Client: The target is small ribosomal subunit protein uS19 from Brachyspira hyodysenteriae.

Target sequence: MSRSIKKGPFVDKNLFKKIQAGDNKHQIKTYSRASTIIPEMIGFTINVHNGKTFVAVYIQENMIGHKLGEFAPTRKFISHAGAAKVGKK

Starting antibody Fv, with heavy (HC) and light (LC) chains each numbered sequentially: VH: EVQLVESGGGLVQPGGSLRLSCAASGFTFSENSMNWVRQAPGKGLEWVGEIKSKARGYTTHYAESVKGRFTISRDDSKNSLYLQMNSLKTEDTAVYYCARKYVVLDDNGGYSFNFDPWGQGTTVTVSS VL: DIVMTQTPLSLSVTPGQPASISCKSSQSLTVRDVGTFLNWVLQKPGQSPQRLIYEVSNRASGVPDRFSGSGSGTDFTLKISRVEAEDVGVYYCMQILKGYTFGQGTKLEIK

Predicted structure:
């Protein structure tokens, strides 16, 4: 077995290309809830799909190492008008 | 081939100014942060400063020893990085290298980065 | 600033023998679930610096497998299992977490 074990964070390749090519003011959308937040993402607003809609996530330094999906919770009950303020910015 | 070539070094008196250039080829220059690193004669490597990519707003950061005297800029349309050096001191005498901060995802999406490539360097001598 | 301290600063090795270089950082270079921001750079005589090892233990392209890196947190080691004449030069550890700083360098010579 090769000693070349890939232990780094997972980041979706399409998302990474958007981060590399865009500026920090462009709207970036992704379905990749499993992507790890890396330093290159700081200052971007990344719109992360929660299964129904895109939730705007502004990336700050204290989020590094967490997964994007942690900041775009799945919603179950839209009929509860006061229930979920996670997507509100 | 990925290459960086520095130019603009020379002899200058203390208090003078000099502008270094770094020409890049073989990669998408606008996607990378770029760095200046210097090496005084007989000494080790010292980071001078960084300019971030377009996506990161071209923000700059400097070593304390050069802050306020040196300015890093870039022109992505010319694939060029610049170092404007003002108020030069004898301790600024060094070979100046440019280097790319290379950030990639591996085949499994693993994040990694490195300083690669380095230029061949350009010599700045500050003396009376 | 994160201070990088290398030991030894100079190393003289008989060809075919191992070499080991220590690098210590003043702060942890590990960011949870992201990586460890420690690289090794080699400067051969008369040449510009070149990448050697990235992210603690990954050899750059073209680097022989006799080079290996290890460590975590604040303590790191570069090893050469069997030193060859082409390995002479100055080896620097470099942190790229916050600002970027180099160790003092370790000059490797052949006896």
């Amino acid at each position: 077995m090769s000693r070349s074990i890939k232990k780094g964070p997972f980041v979706d390749k399409n998302l990474f290309k958007k981060i590399q090519a865009g500026d920090n003011k462009h709207q970036i959308k992704t379905y990749s809830r499993a992507s790890t937040i890396i330093p290159e993402m700081i200052g971007f607003t990344i719109n992360v799909h929660n299964g129904k809609t895109f939730v705007a996530v502004y990336i700050q330094e204290n989020m590094i190492g967490h997964k994007l999906g942690e900041f775009a919770p799945t919603r179950k009950f839209i009929s509860h008008a006061g229930a979920a303020k996670v997507g509100k910015k | 081939e990925v290459q960086l070539v520095e130019s603009g070094g020379g002899l200058v008196q203390p208090g003078g100014s000099l502008r270094l250039s770094c020409a890049a080829s073989g990669f998408t220059f606008s996607e990378n942060s770029m760095n200046w690193v210097r090496q005084a004669p007989g000494k080790g490597l010292e980071w001078v400063g960084e300019i971030k990519s377009k996506a990161r707003g071209y923000t700059t950061h400097y070593a304390e020893s050069v802050k306020g005297r040196f300015t890093i800029s870039r022109d992505d349309s010319k694939n060029s990085l610049y170092l404007q050096m003002n108020s030069l001191k004898t301790e600024d005498t060094a070979v100046y290298y440019c280097a790319r901060k290379y950030v990639v995802l591996d085949d499994n999406g693993g994040y990694s980065f490195n300083f690669d490539p380095w230029g061949q360097g350009t010599t700045v001598t500050v003396s009376s | 600033d994160i201070v990088m301290t290398q030991t030894p600063l100079s190393l003289s090795v008989t060809p075919g023998q191992p070499a080991s270089i220590s690098c210590k950082s003043s702060q942890s270079l590990t960011v949870r679930d992201v990586g460890t921001f420690l690289n090794w750079v080699l400067q051969k005589p008369g040449q510009s610096p070149q990448r050697l090892i990235y992210e603690v233990s990954n050899r750059a392209s073209g680097v022989p497998d006799r080079f290996s890196g290890s460590g975590s947190g604040t303590d790191f080691t570069l090893k050469i299992s069997r030193v060859e004449a082409e390995d002479v030069g100055v080896y620097y550890c470099m942190q790229i977490l916050k600002g970027y700083t180099f160790g003092q360098g370790t000059k490797l010579e052949i006896k």

Consultant: All structures and outcomes here are a model's predictions, unverified by measurement.

Client: What does HC E31T/D107Y do to binding?

Consultant: It is predicted to weaken binding, so the starting design remains our reference. There, HC Glu31 rests against target Gln20 and HC Asp107 grazes target Lys13. The mutant loses both negative charges and cannot be placed reliably, leaving the cause unclear.

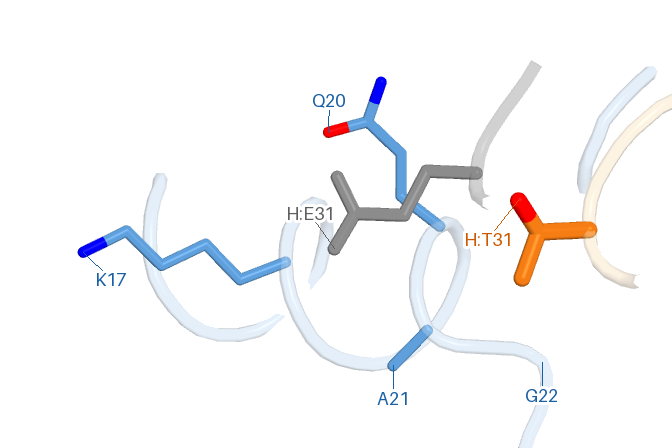
HC E31T near target Lys17 and Gln20 to Gly22, with the old side chain gray, the new one orange and the target blue. In every panel, a dashed line is a polar contact in that particular model; the description keeps to bonds found in a majority of the models.

Client: Is HC D107F with LC R32L better, worse or the same as the reference?

Consultant: Worse, by prediction. Hydrophobic side chains replace charged ones at the rim, where HC Asp107 brushes target Lys13 and LC Arg32 brushes target Gly65 and His66. No dependable complex emerges to show which replacement matters.

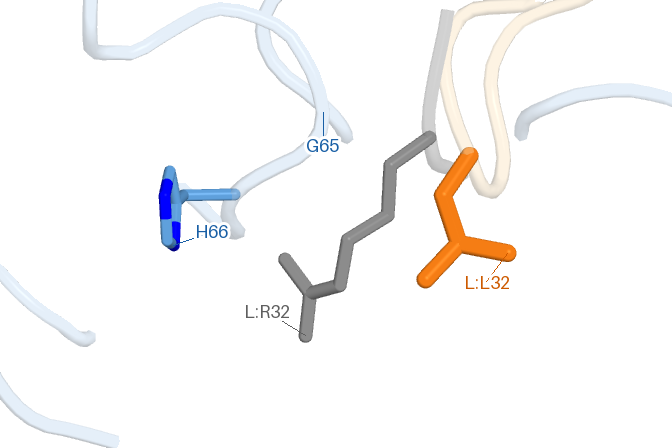
LC R32L beside target Gly65 and His66.

Client: Is HC D106T with LC D33S a gain or a loss?

Consultant: Seemingly a wash in the model. HC 106 gives up a faint contact with target Lys13, while LC Ser33 sits against target Gly65 as the aspartate does. Neither charge appears essential.

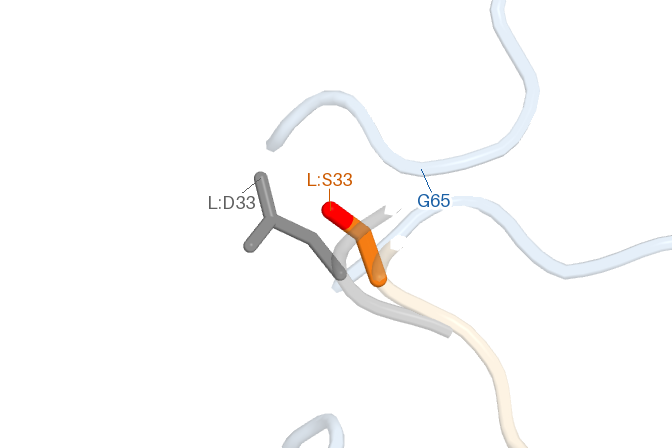
LC D33S beside target Gly65.

Client: How does HC E31K/R56W affect binding?

Consultant: It weakens predicted binding. In the reference, HC Glu31 meets target Gln20 and HC Arg56 meets target Glu40. Removing a positive charge beside that glutamate may hurt, but the replacements come together and the mutant's placement is uncertain.

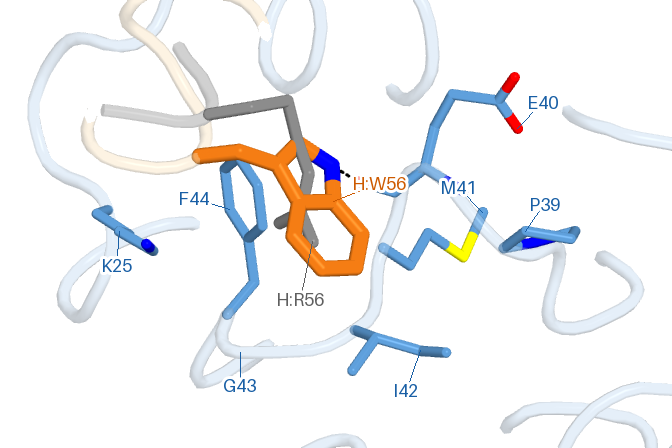
HC R56W with target Lys25 and Pro39 to Phe44.

Client: How does HC G110Y compare with the reference?

Consultant: About the same, as modelled, so it is not kept. The glycine only skims target Pro9, whereas tyrosine lies along target Lys7 to Phe10, and LC Val31 picks up target Ileu64. The added contact brings no clear benefit here.

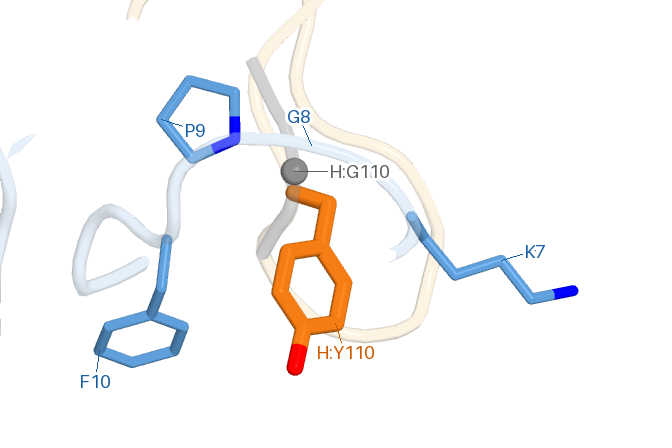
HC G110Y with target Lys7 to Phe10.

Client: Does HC K54H/A55M come out as a gain or a loss?

Consultant: A predicted loss. HC Lys54 lightly touches target Asp23, and HC Ala55 just reaches target Ile19, Gln20, Gly22 and Phe44. Methionine may be too large for that spot, though the mutant yields no trustworthy complex to check.

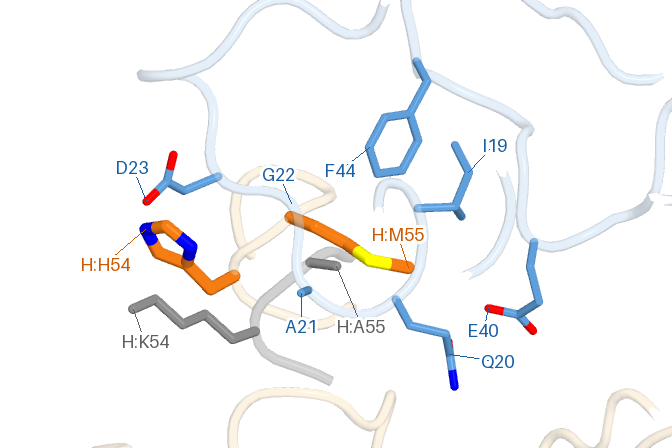
HC K54H/A55M with target Ile19 to Asp23, Glu40 and Phe44.

Client: What does HC G109N with LC G35M do to binding?

Consultant: It greatly strengthens predicted binding, and this mutant becomes the reference. HC Asn109 keeps the glycine's backbone hydrogen bond to target Val11 and adds packing against target Phe10. LC Met35 reaches target Pro9, where glycine has no steady partner. LC Val31 and Arg32 also engage target Asn62, Ile64 and Gly65, while LC Val34 leaves that isoleucine. Covering the nonpolar proline and phenylalanine rings plausibly helps, but neither replacement can be credited alone.

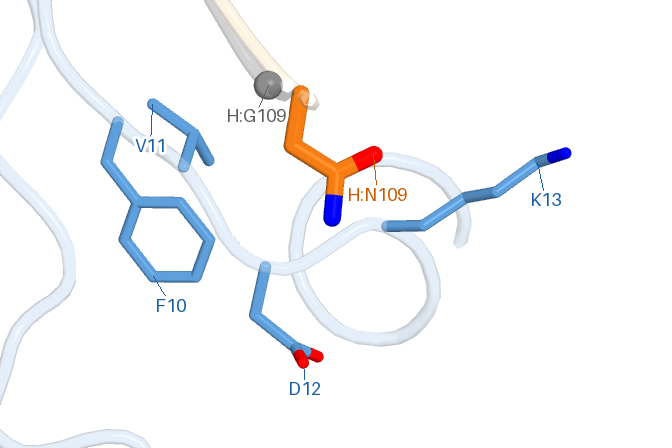
HC G109N with target Phe10 to Lys13.

Client: Is HC L105V/Y111D better, worse or the same?

Consultant: Far worse in the prediction, with no credible bound arrangement. HC Leu105 normally nestles against target Val11, Lys13 and Phe16. HC Tyr111 contacts target Pro9, Ile38 and Pro39 and hydrogen-bonds to target Glu40. Shortening both probably strips away packing, and aspartate may repel the glutamate.

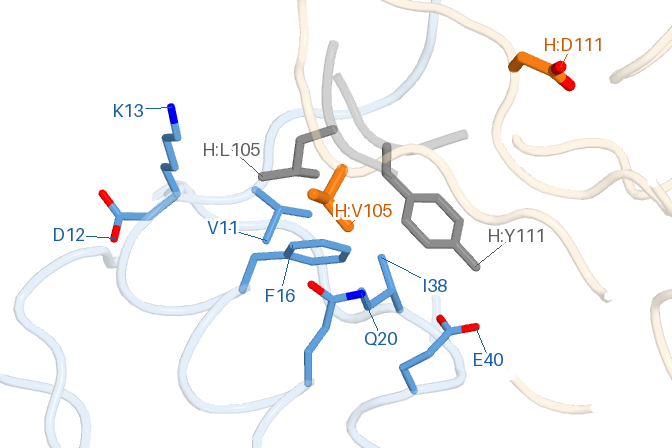
HC L105V/Y111D laid onto the reference pose, with target Val11, Lys13, Phe16, Ile38 and Glu40.

Client: Would you call HC G110T/Y111T a gain or a loss?

Consultant: Neither, the model suggests. HC Thr111 loses the tyrosine's contacts with target Ile38 to Glu40, but keeps the backbone bond to target Pro9, adds a side-chain bond to that backbone and touches target Val11. HC Thr110 settles against target Lys7 and Gly8, and HC Phe113 takes over target Ile38 and Pro39. These gains may offset the missing ring.

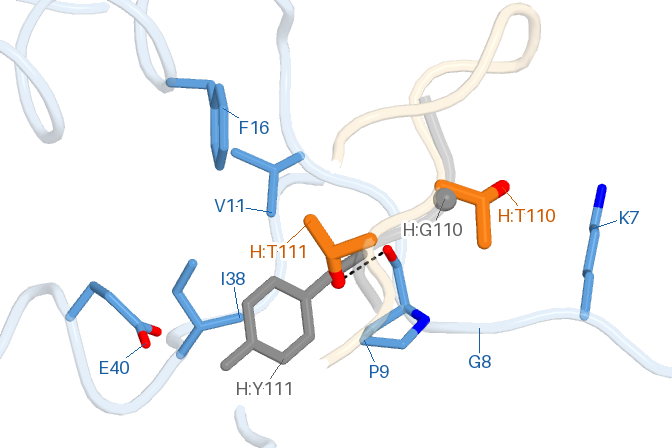
HC G110T/Y111T with target Lys7 to Pro9, Val11, Ile38 and Glu40.

Client: What effect does LC K98H have on binding?

Consultant: Nothing notable; computed binding holds steady. Lysine and histidine both merely graze target Glu61, suggesting a peripheral position.

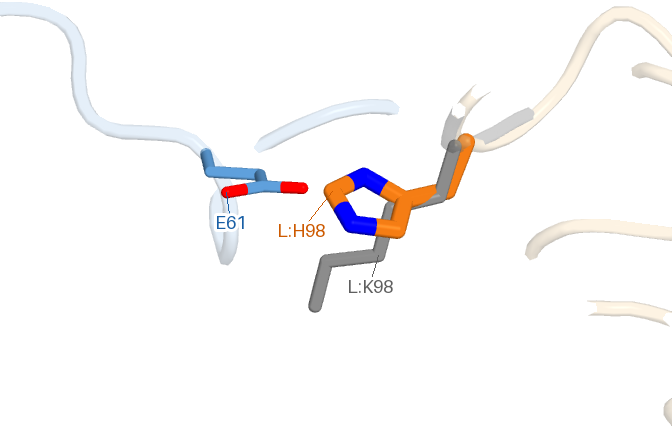
LC K98H beside target Glu61.

Client: Where does HC A55L stand against the reference?

Consultant: It is predicted to be worse. Leucine turns alanine's light touches into packing against target Gly22 and Phe44. HC Arg56 also gains that phenylalanine, and LC Asn58 gains target Lys6. These contacts don't explain the decline, though the site may prefer a small residue.

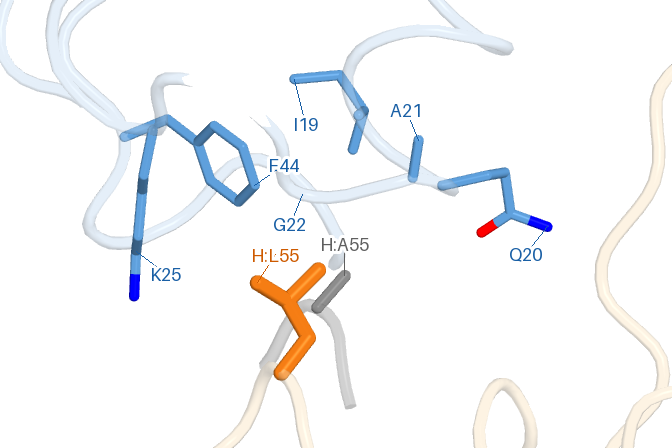
HC A55L with target Ile19 to Gly22, Lys25 and Phe44.

Client: On the present reference, is HC G110Y a gain or a loss?

Consultant: A predicted gain, and it is carried forward. Tyrosine spreads over target Lys7 to Phe10, a stretch glycine hardly reaches. It touches the same residues in the earlier, neutral mutant, so the benefit seems to depend on HC Asn109, LC Met35 or both, which meet the same target loop.

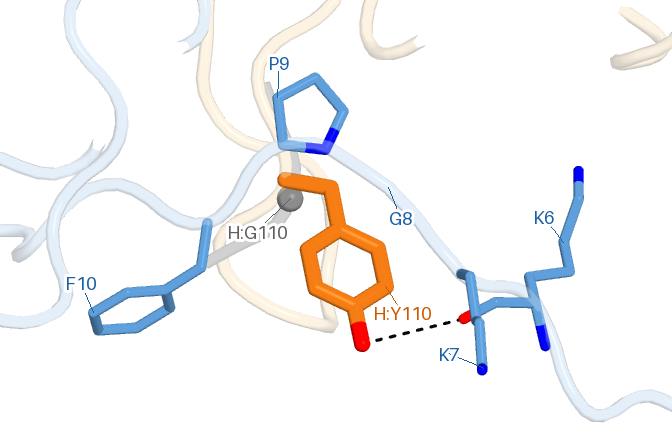
HC G110Y with target Lys6 to Phe10.

Client: What does HC N109H/Y111F do to binding?

Consultant: It sharply weakens modelled binding. HC His109 retains the asparagine's contacts and adds target Lys13. HC Phe111 keeps the backbone bond and gains target Phe16, but loses target Pro39 and, lacking a hydroxyl, the hydrogen bond to target Glu40. That bond is a plausible cause, although the histidine may contribute.

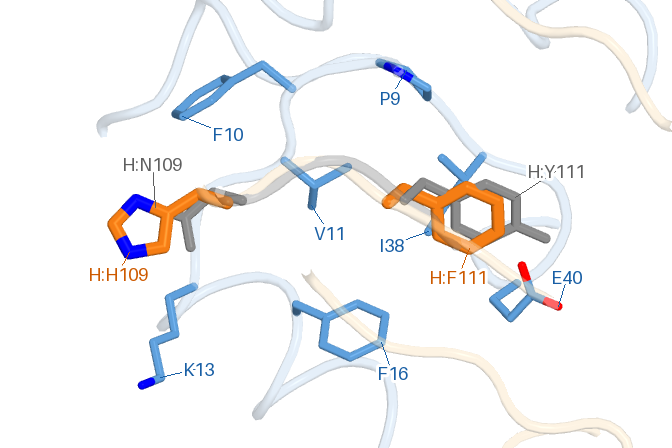
HC N109H/Y111F with target Pro9 to Val11, Lys13, Phe16, Ile38 and Glu40.

Client: Is HC E31S/V104F better, worse or the same?

Consultant: Better, by prediction, making it the new reference. HC Ser31 hydrogen-bonds to the backbone of target Gln20, a residue the longer glutamate only leans on. HC 104 barely reaches target Phe16 as either valine or phenylalanine. The new bond is the visible difference, but neither replacement is isolated.

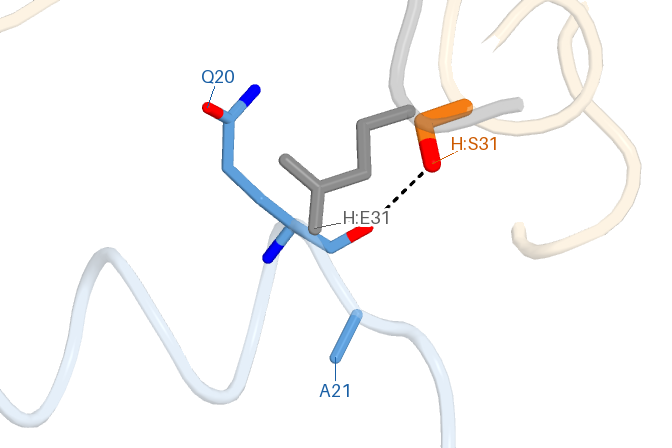
HC E31S beside target Gln20 and Ala21.

Client: Is HC V103N a gain or a loss, in your view?

Consultant: A wash, as computed. Valine lies against target Phe16 and Glu40. Asparagine drops the phenylalanine but hydrogen-bonds to the glutamate, while HC Tyr111 picks up target Phe16, apparently an even trade.

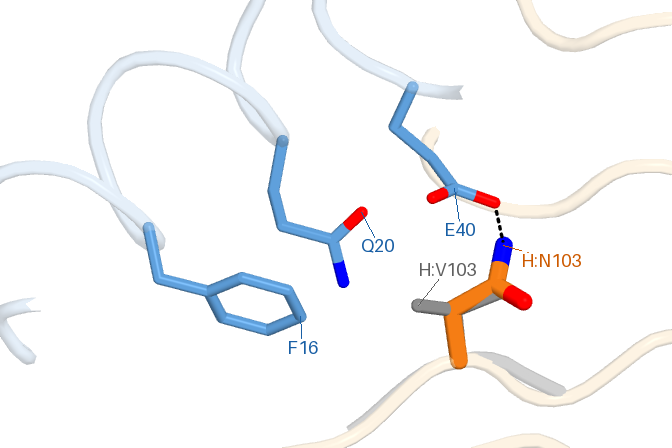
HC V103N with target Phe16, Gln20 and Glu40.

Client: What happens to binding with HC Y111L?

Consultant: It is expected to weaken greatly. Leucine preserves the backbone bond to target Pro9 and contact with target Ile38, and adds target Phe16, but loses target Pro39 and Glu40. Hydrophobic bulk alone seems insufficient. Tyrosine and the tolerated threonine both make a side-chain hydrogen bond, which leucine and phenylalanine cannot.

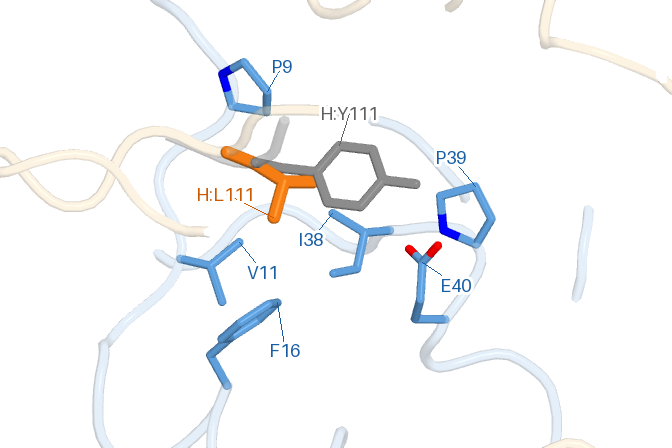
HC Y111L with target Pro9, Val11, Phe16 and Ile38 to Glu40.

Client: How does LC R32L/V34M compare with the reference?

Consultant: About the same in the model. LC Leu32 stays against target Gly65 and His66 but forfeits arginine's hydrogen bonds to that histidine and the backbone of target Asn62 and Ile64. LC Met34 extends valine's contact with target Pro9 to target Gly8 and Gly65, perhaps compensating.

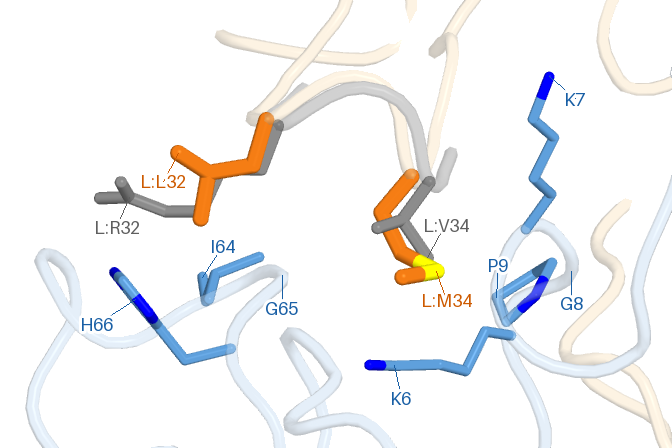
LC R32L/V34M with target Lys6 to Pro9 and Ile64 to His66.

Client: Which design is best overall?

Consultant: The one carrying HC E31S/V104F/G109N/G110Y and LC G35M. It is predicted to bind far better than the start, with a confidently modelled interface.

Its sequence: VH: EVQLVESGGGLVQPGGSLRLSCAASGFTFSSNSMNWVRQAPGKGLEWVGEIKSKARGYTTHYAESVKGRFTISRDDSKNSLYLQMNSLKTEDTAVYYCARKYVFLDDNNYYSFNFDPWGQGTTVTVSS VL: DIVMTQTPLSLSVTPGQPASISCKSSQSLTVRDVMTFLNWVLQKPGQSPQRLIYEVSNRASGVPDRFSGSGSGTDFTLKISRVEAEDVGVYYCMQILKGYTFGQGTKLEIK

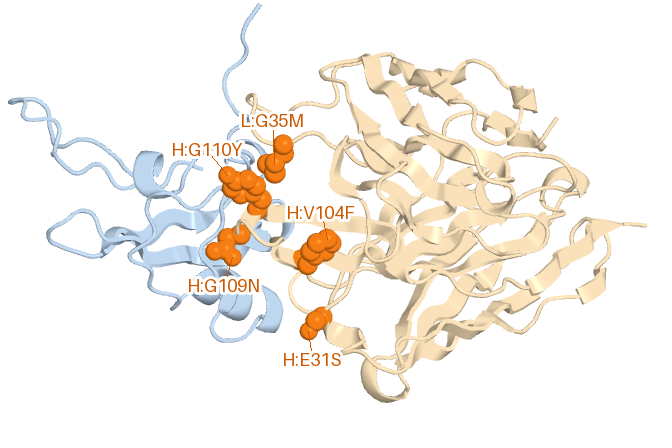
The whole final complex, with the target pale blue, the binder pale orange and side chains that differ from the start as orange spheres.

Client: What does this target want from a binder?

Consultant: The predictions favor an HC CDR3 loop whose backbone pairs with target Pro9 and Val11. Around that pairing, HC Asn109, HC Tyr110 and LC Met35 together cover target Gly8 to Phe10, and HC Leu105 lies against target Phe16. HC 111 does best combining packing with a side-chain hydrogen bond, as tyrosine does at target Glu40, with positively charged HC Arg56 and Lys101 alongside. At the edge, the predictions favor a small residue at HC 55, and serine at HC 31 together with phenylalanine at HC 104.

There is latitude at HC 103 and 106 and at LC 32 to 34 and 98. The model disfavors bulk at HC 55 and leucine at HC 111. On the weaker evidence of paired replacements, it also disfavors phenylalanine or aspartate at HC 111 and aromatic residues at HC 56 or 107.